An aspartate in a loop of the target, a bacterial DUF6917 domain-containing protein, sits where CDR1 and CDR3 of the starting nanobody meet. All structures and outcomes here are computed from models of the interface, not measured.

Target: MNPQEDGDKLTVTGRLVKILVHRREDRGMSVDEWASRCVRSGEVHELVTTDQHDTTTGARVDRVGFLGFVEISEAGVVDRGDPVVIDGKRVGSVLGFDSCHFPNHYNILIAVDATVTGRELGLTPDMKVSIGPQP

Starting nanobody: EVQLVESGGGLVQPGRSLTLSCAASGFLDIVALLGWYRQAPGKQRELVAAIVLTVTTYIDSVRGRFTISRDNAKNSIYLQMNSLRPEDTALYYCARPRRTSPTEVEVKYWGQGTQVTVSS

A model of the two together, with the target as the first chain:
Amino acid sequence: MNPQEDGDKLTVTGRLVKILVHRREDRGMSVDEWASRCVRSGEVHELVTTDQHDTTTGARVDRVGFLGFVEISEAGVVDRGDPVVIDGKRVGSVLGFDSCHFPNHYNILIAVDATVTGRELGLTPDMKVSIGPQP
Amino acid sequence: EVQLVESGGGLVQPGRSLTLSCAASGFLDIVALLGWYRQAPGKQRELVAAIVLTVTTYIDSVRGRFTISRDNAKNSIYLQMNSLRPEDTALYYCARPRRTSPTEVEVKYWGQGTQVTVSS
Repeated sequence: MNPQEDGDKLTVTGRLVKILVHRREDRGMSVDEWASRCVRSGEVHELVTTDQHDTTTGARVDRVGFLGFVEISEAGVVDRGDPVVIDGKRVGSVLGFDSCHFPNHYNILIAVDATVTGRELGLTPDMKVSIGPQP
Repeated sequence: EVQLVESGGGLVQPGRSLTLSCAASGFLDIVALLGWYRQAPGKQRELVAAIVLTVTTYIDSVRGRFTISRDNAKNSIYLQMNSLRPEDTALYYCARPRRTSPTEVEVKYWGQGTQVTVSS
């Protein structure tokens, strides 16, 4: 989110369709060059936490905790810095994106202070996810 | 922007207990790393205890005497200080250290702190 360029936007919403329970210390993800991505209703993307907060294009992301997969219900634009809220609890903010599984899906990287998995947060399928402005 | 406000300090005799509180002015991420720091007169500010989720860490001089805890419903963290000693005298701060680059960790906001004085 660049406040010099960006105005108001709607919040992207979805629901978890699969929970992940593992972490990696040497994953090798790479921060995409884009600070935002458009997502359409029905798309399924992966939510990944990391305590590595470097947003430089191509920055290596090795320490990750996997939350799960979200199916988008209300389309929109996901920006770096957007709050990520699951089941009414704020998990972190969007760091950026990793495209290692494109065209299957994107990894939405979530900046957190310490990596966390879907199991550790007690996540279950059908929980609501919102990304973007919060009321 | 979340601000953290300390309270609960005071003057106490050695061997007594004191509980510090830290209230946040907005939502904290449920995985936020939170810490208590202290600064004794003429010394540098030092991390004393930290908590993320259920994991706690302590410096050696307070381990077994101090307990950090977090109450997400009250948006607060606490430091229970038992068996206080004169060397625990300091200005105590709570803060959220966050990584700002691959090599740097910083605290964006320091409050006024809360004074703990341990003396006869």

Numbering is sequential along each chain, not by an antibody scheme. The aspartate, Asp113, forms a salt bridge with binder Arg96 and a hydrogen bond with the backbone of binder Leu33. CDR1 also lies along the target strand carrying Lys89, Arg90 and Val91.

## Variant 1

D29E+L33Y, in CDR1, ranks worse than the start. Binder Asp29 pairs with target Arg90, and binder Leu33 rests against target Asp113. The variant cannot be placed reliably, so neither its contacts nor the mutation responsible can be identified.

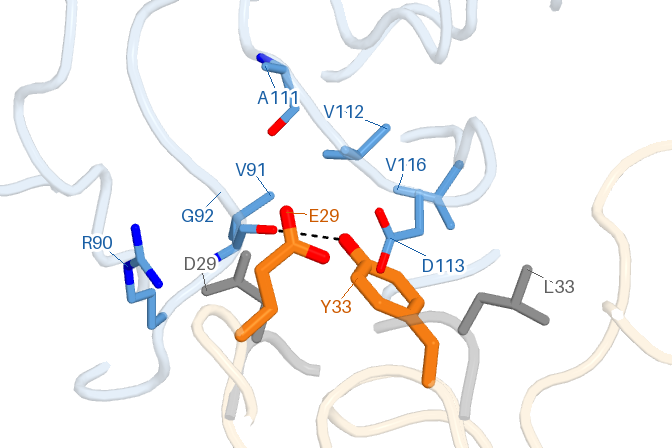
D29E+L33Y near target Arg90, Val91 and Asp113, with old side chains gray, new ones orange and target residues blue. These views use one predicted model apiece and draw its polar contacts as dashes; only those that persist from model to model count as bonds in the text.

## Variant 2

V31Y is predicted to weaken binding. Val31 in CDR1 nestles against target Val112 and Val116. Tyrosine may be too large for this nonpolar patch, though the variant's pose is too uncertain to tell.

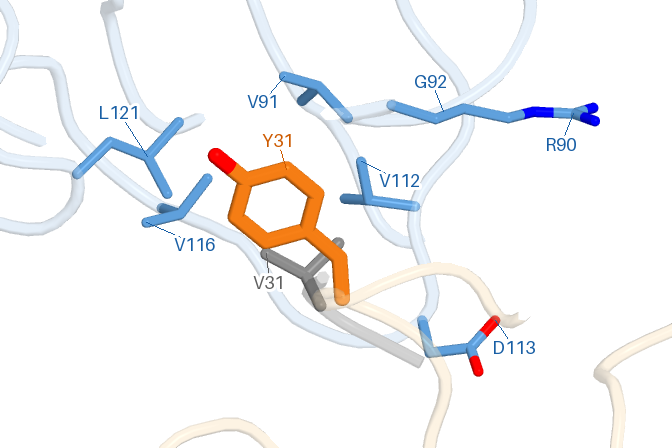
V31Y, laid onto the earlier design's pose, near target Val91, Val112 and Val116.

## Variant 3

With L53V+V55R in CDR2, predicted affinity increases, and this becomes the current lead. Binder Leu53 only grazes target Val116, whereas Val53 packs against Leu121 in a target helix. Binder Val55 has no stable partner, but Arg55 forms a salt bridge with target Glu120 and a hydrogen bond to the Thr115 backbone, despite the positive target Arg23 nearby. Binder Arg98 and Arg99 also gain contact with target His53 and Asp51, respectively. Either mutation, or both, could supply the gain.

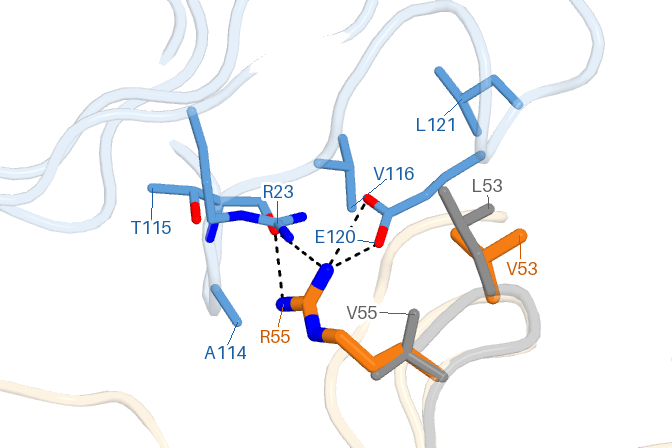
L53V+V55R, with the old binder laid onto the new pose, near target Thr115, Glu120 and Leu121.

## Variant 4

S101G ranks better and is carried forward. Serine and glycine at this CDR3 position both just brush target Arg63, so contacts do not explain the gain. Glycine may let the loop bend more comfortably.

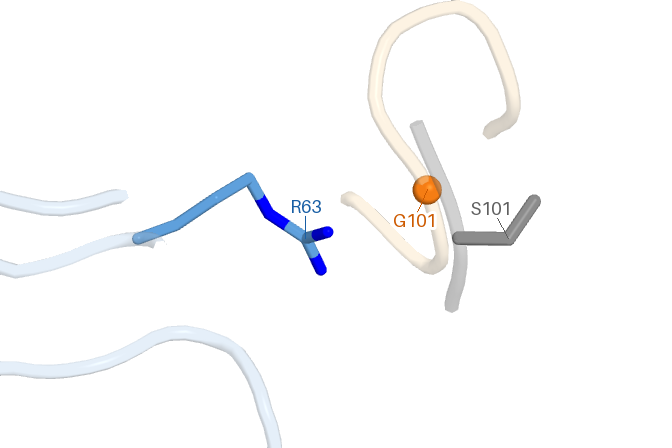
S101G beside target Arg63.

## Variant 5

Predicted affinity is lower for R55V+R99Y than for the current lead. Binder Val55 touches target Glu120 but cannot pair with its charge. Binder Tyr99 keeps the backbone hydrogen bond to target Asp113 and lies against Asp51 and Ala114, but gives up the arginine's salt bridges to target Glu25 and Asp51. Packing seems a poor substitute for charge pairing here.

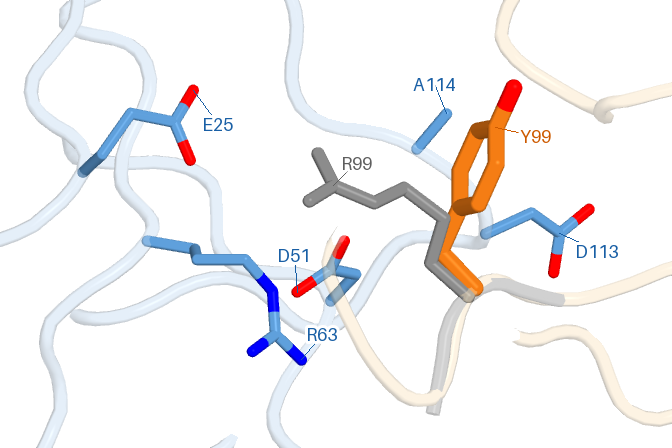
R99Y among target Glu25, Asp51, Asp113 and Ala114.

## Variant 6

D29W+T100Y ranks far worse. Tryptophan removes the charge that binder Asp29 offers target Arg90, while tyrosine adds bulk where binder Thr100 only skims target Arg63. Either could disrupt the fit, and no dependable pose emerges to show how.

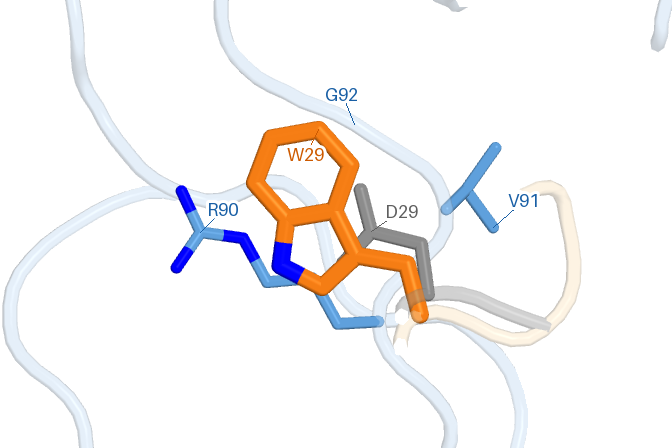
D29W beside target Arg90, Val91 and Gly92.

## Variant 7

Predicted binding is reduced by F27L+R55K. Binder Leu27 leans on target Arg90 as the phenylalanine does. Binder Lys55 loses the arginine's links to target Glu120 and Thr115 while staying near target Arg23. This suggests that positive charge is not enough without arginine's reach and broad hydrogen-bonding group, although F27L may contribute.

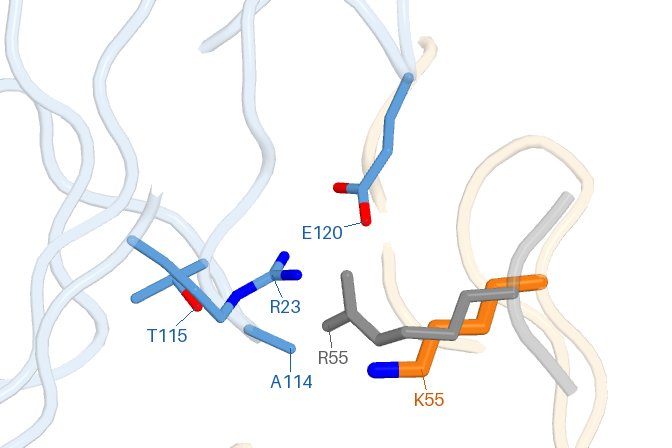
R55K near target Arg23, Thr115 and Glu120.

## Variant 8

K108L lowers predicted affinity. Lys108 in CDR3 forms a salt bridge with target Asp113, which leucine hardly reaches. Binder Arg98 also loses its contact with that aspartate and its hydrogen bond to the target Asp51 backbone. New packing between binder Leu33 and target Ala114 apparently does not compensate.

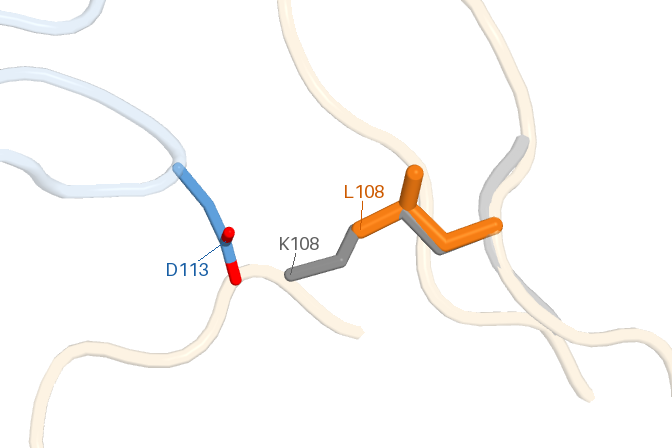
K108L beside target Asp113.

## Variant 9

For R55V+R99K+G101S, predicted affinity decreases sharply. The mutations replace the binder arginines that pair with target Glu120, Glu25 and Asp51, and undo the favorable glycine. With no trustworthy pose, it is unclear whether lysine can stand in at binder position 99.

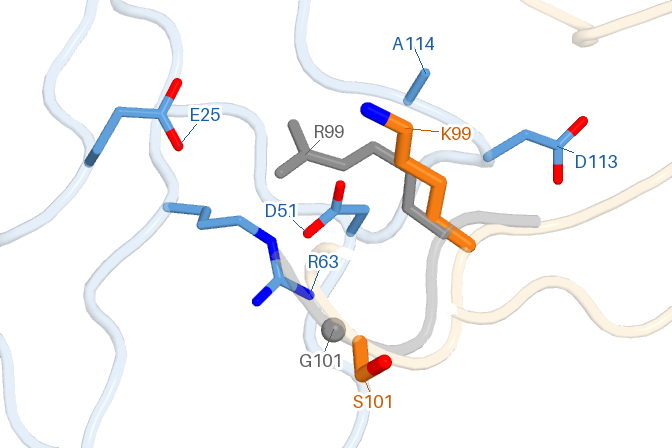
R99K+G101S near target Glu25, Asp51 and Arg63.

## Variant 10

R55S is predicted to weaken binding. Serine makes no lasting contact, so the salt bridge to target Glu120 and the hydrogen bond to target Thr115 disappear. This single mutation isolates the value of binder Arg55, whose bonds seem to outweigh any repulsion from target Arg23.

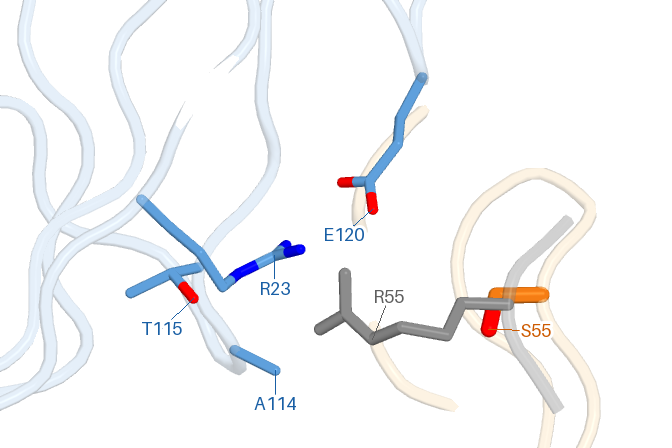
R55S near target Arg23, Thr115 and Glu120.

## Variant 11

I30V leaves predicted binding essentially unchanged and is not kept. In the current lead, binder Ile30 rests on target Lys89. Valine does too, adding contact with target Val91 and a backbone hydrogen bond with target Arg90, both of which isoleucine makes in the starting design. Either branched side chain appears to suit this strand.

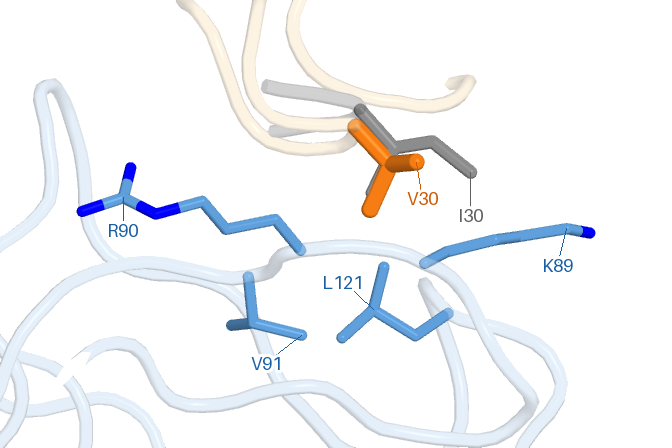
I30V along target Lys89, Arg90 and Val91.

## Variant 12

Predicted affinity is lower with D29G. Binder Asp29 packs against target Arg90 and Val91 and pairs with the arginine's charge, while glycine retains only a faint contact with Arg90. Binder Leu33 picks up target Ala114, but the lost salt bridge and packing probably matter more.

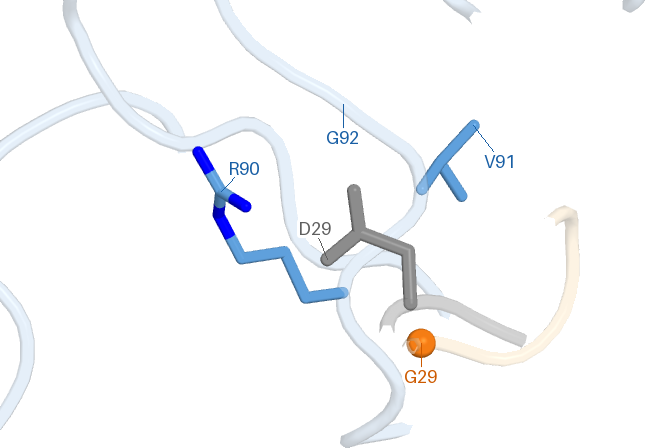
D29G beside target Arg90, Val91 and Gly92.

## Variant 13

R96S+R99D+G101Q greatly reduces predicted binding. Binder Ser96 loses the salt bridge to target Asp113, and neither Asp99 nor Gln101 holds on to the target. Binder Arg98 lets go of target Asp51 and Asp113, although binder Val52 gains target Ala114. A likely cause is that CDR3 sheds positive charge and presents an acid to an already acidic surface.

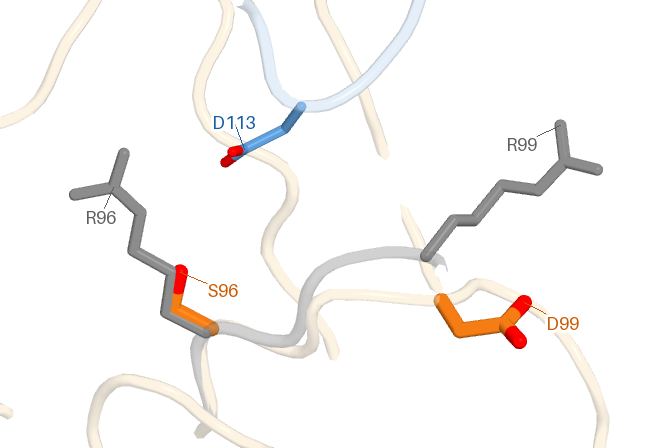
R96S+R99D, with the old binder laid onto the new pose, near target Asp113.

## Variant 14

R55V+R99Y+G101S ranks far worse. The arginines that pair with target Glu120, Glu25 and Asp51 are gone, and the binder's placement is uncertain. Only G101S separates this from variant 5, so the steeper drop again supports glycine at binder position 101.

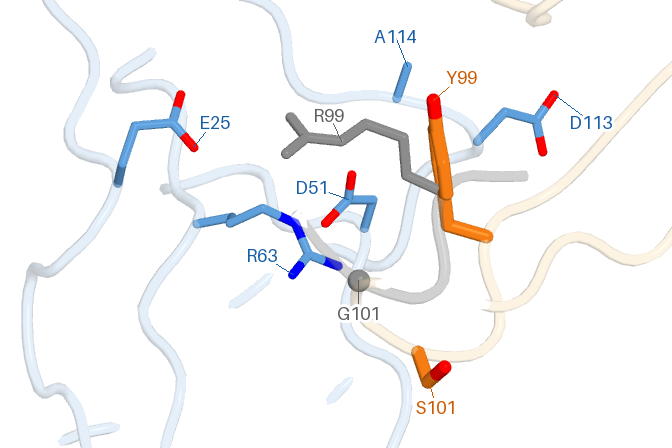
R99Y+G101S near target Glu25, Asp51 and Arg63.

## Variant 15

Predicted affinity is much lower for V53L+R99Y. Binder Leu53 touches target Val116 and Glu120 as well as Leu121, but this wider contact does not rescue the variant. Binder Tyr99 lies against target Asp51 and Ala114 without the arginine's salt bridges or its backbone bond to target Asp113. Binder Lys108 loses its salt bridge too, and binder Arg98 shifts its hydrogen bond from target Asp51 to His53. A disturbed CDR3 network plausibly explains the loss, though neither mutation is isolated.

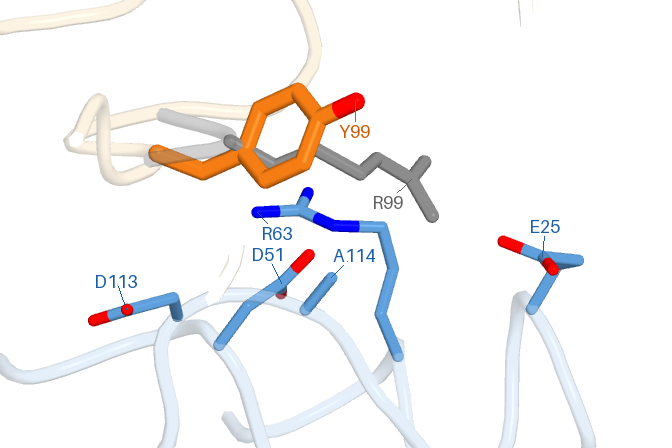
R99Y among target Glu25, Asp51, Asp113 and Ala114.

## Variant 16

P97L+P102G+K108L is predicted to strengthen binding greatly and becomes the current lead. Binder position 97 stays at the fringe of target Asp113, Gly102 loses the proline's slight contact with target Arg63, and Leu108 again forfeits the salt bridge. Binder Val52 gains packing against target Ala114, while binder Arg98 loses its bond to the target Asp51 backbone.

These contacts do not explain so large a gain. Since K108L alone ranks worse, replacing one or both prolines may let CDR3 relax into a shape that accommodates the leucine.

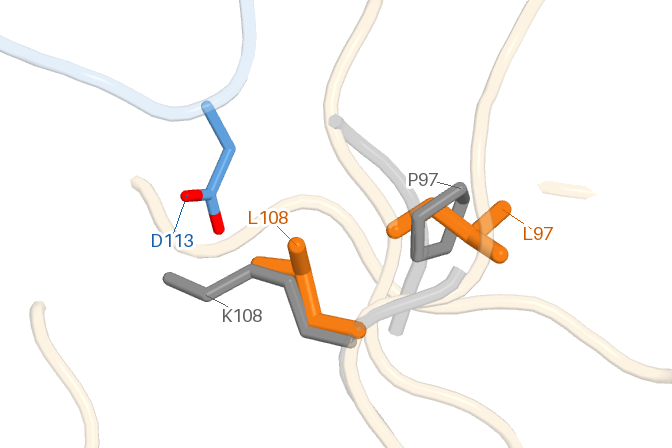
P97L+K108L near target Asp113.

## Variant 17

With F27Q+V31Y+R99Y, predicted affinity decreases steeply. Binder Gln27 loses the phenylalanine's contact with target Arg90. Binder Tyr31 hydrogen-bonds to that arginine and reaches target Gly92 and Asp113, but leaves Val116 and Leu121. Binder Asp29 and Ile30 also lose packing along the strand, as if the larger ring displaces CDR1. Binder Tyr99 again lacks the salt bridges to target Glu25 and Asp51, so the cost may be shared.

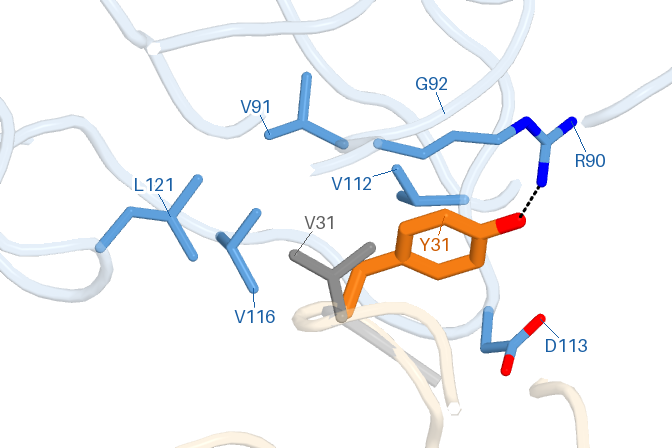
V31Y among target Arg90, Val91, Val112, Val116 and Leu121.

## The resulting design

Variant 16 is the best overall and ranks far better than the start, with a confidently modelled interface. It carries L53V+V55R+P97L+S101G+P102G+K108L.

Final nanobody: EVQLVESGGGLVQPGRSLTLSCAASGFLDIVALLGWYRQAPGKQRELVAAIVVTRTTYIDSVRGRFTISRDNAKNSIYLQMNSLRPEDTALYYCARLRRTGGTEVEVLYWGQGTQVTVSS

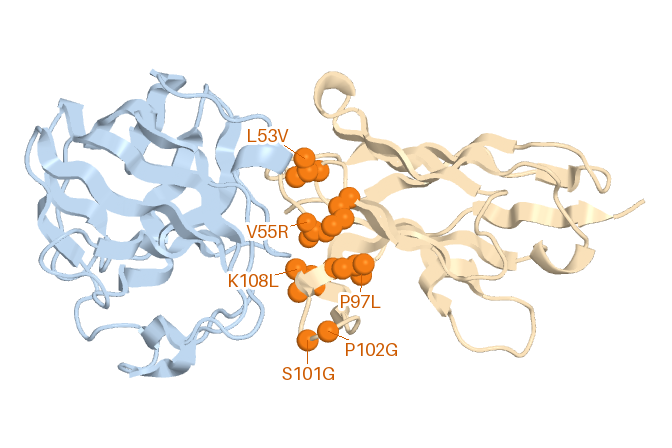
The whole final complex, with the target pale blue, the binder pale orange and side chains that differ from the start as orange spheres.

## What this target wants

The predictions favor arginines facing the target's acids: binder Arg55 at Glu120, Arg96 at Asp113, and Arg99 at Glu25 and Asp51. In the other direction, binder Asp29 answers target Arg90. Single mutations support positions 29 and 55, while the case for 96 and 99 rests on contacts and combined mutations.

Between these charges, the models favor compact nonpolar binder side chains: isoleucine or valine at 30 along the strand, Val31 against target Val91, Val112, Val116 and Leu121, and Val52 and Val53 against target Ala114 and Leu121, respectively. In CDR3 they favor Gly101, along with Leu97, Gly102 and Leu108 as a set, probably for loop shape.

The predictions argue against removing the acid at binder position 29, shortening Arg55, placing tyrosine at 31 or introducing Leu108 alone. Arg99 is also best kept, since every variant that replaces it ranks worse.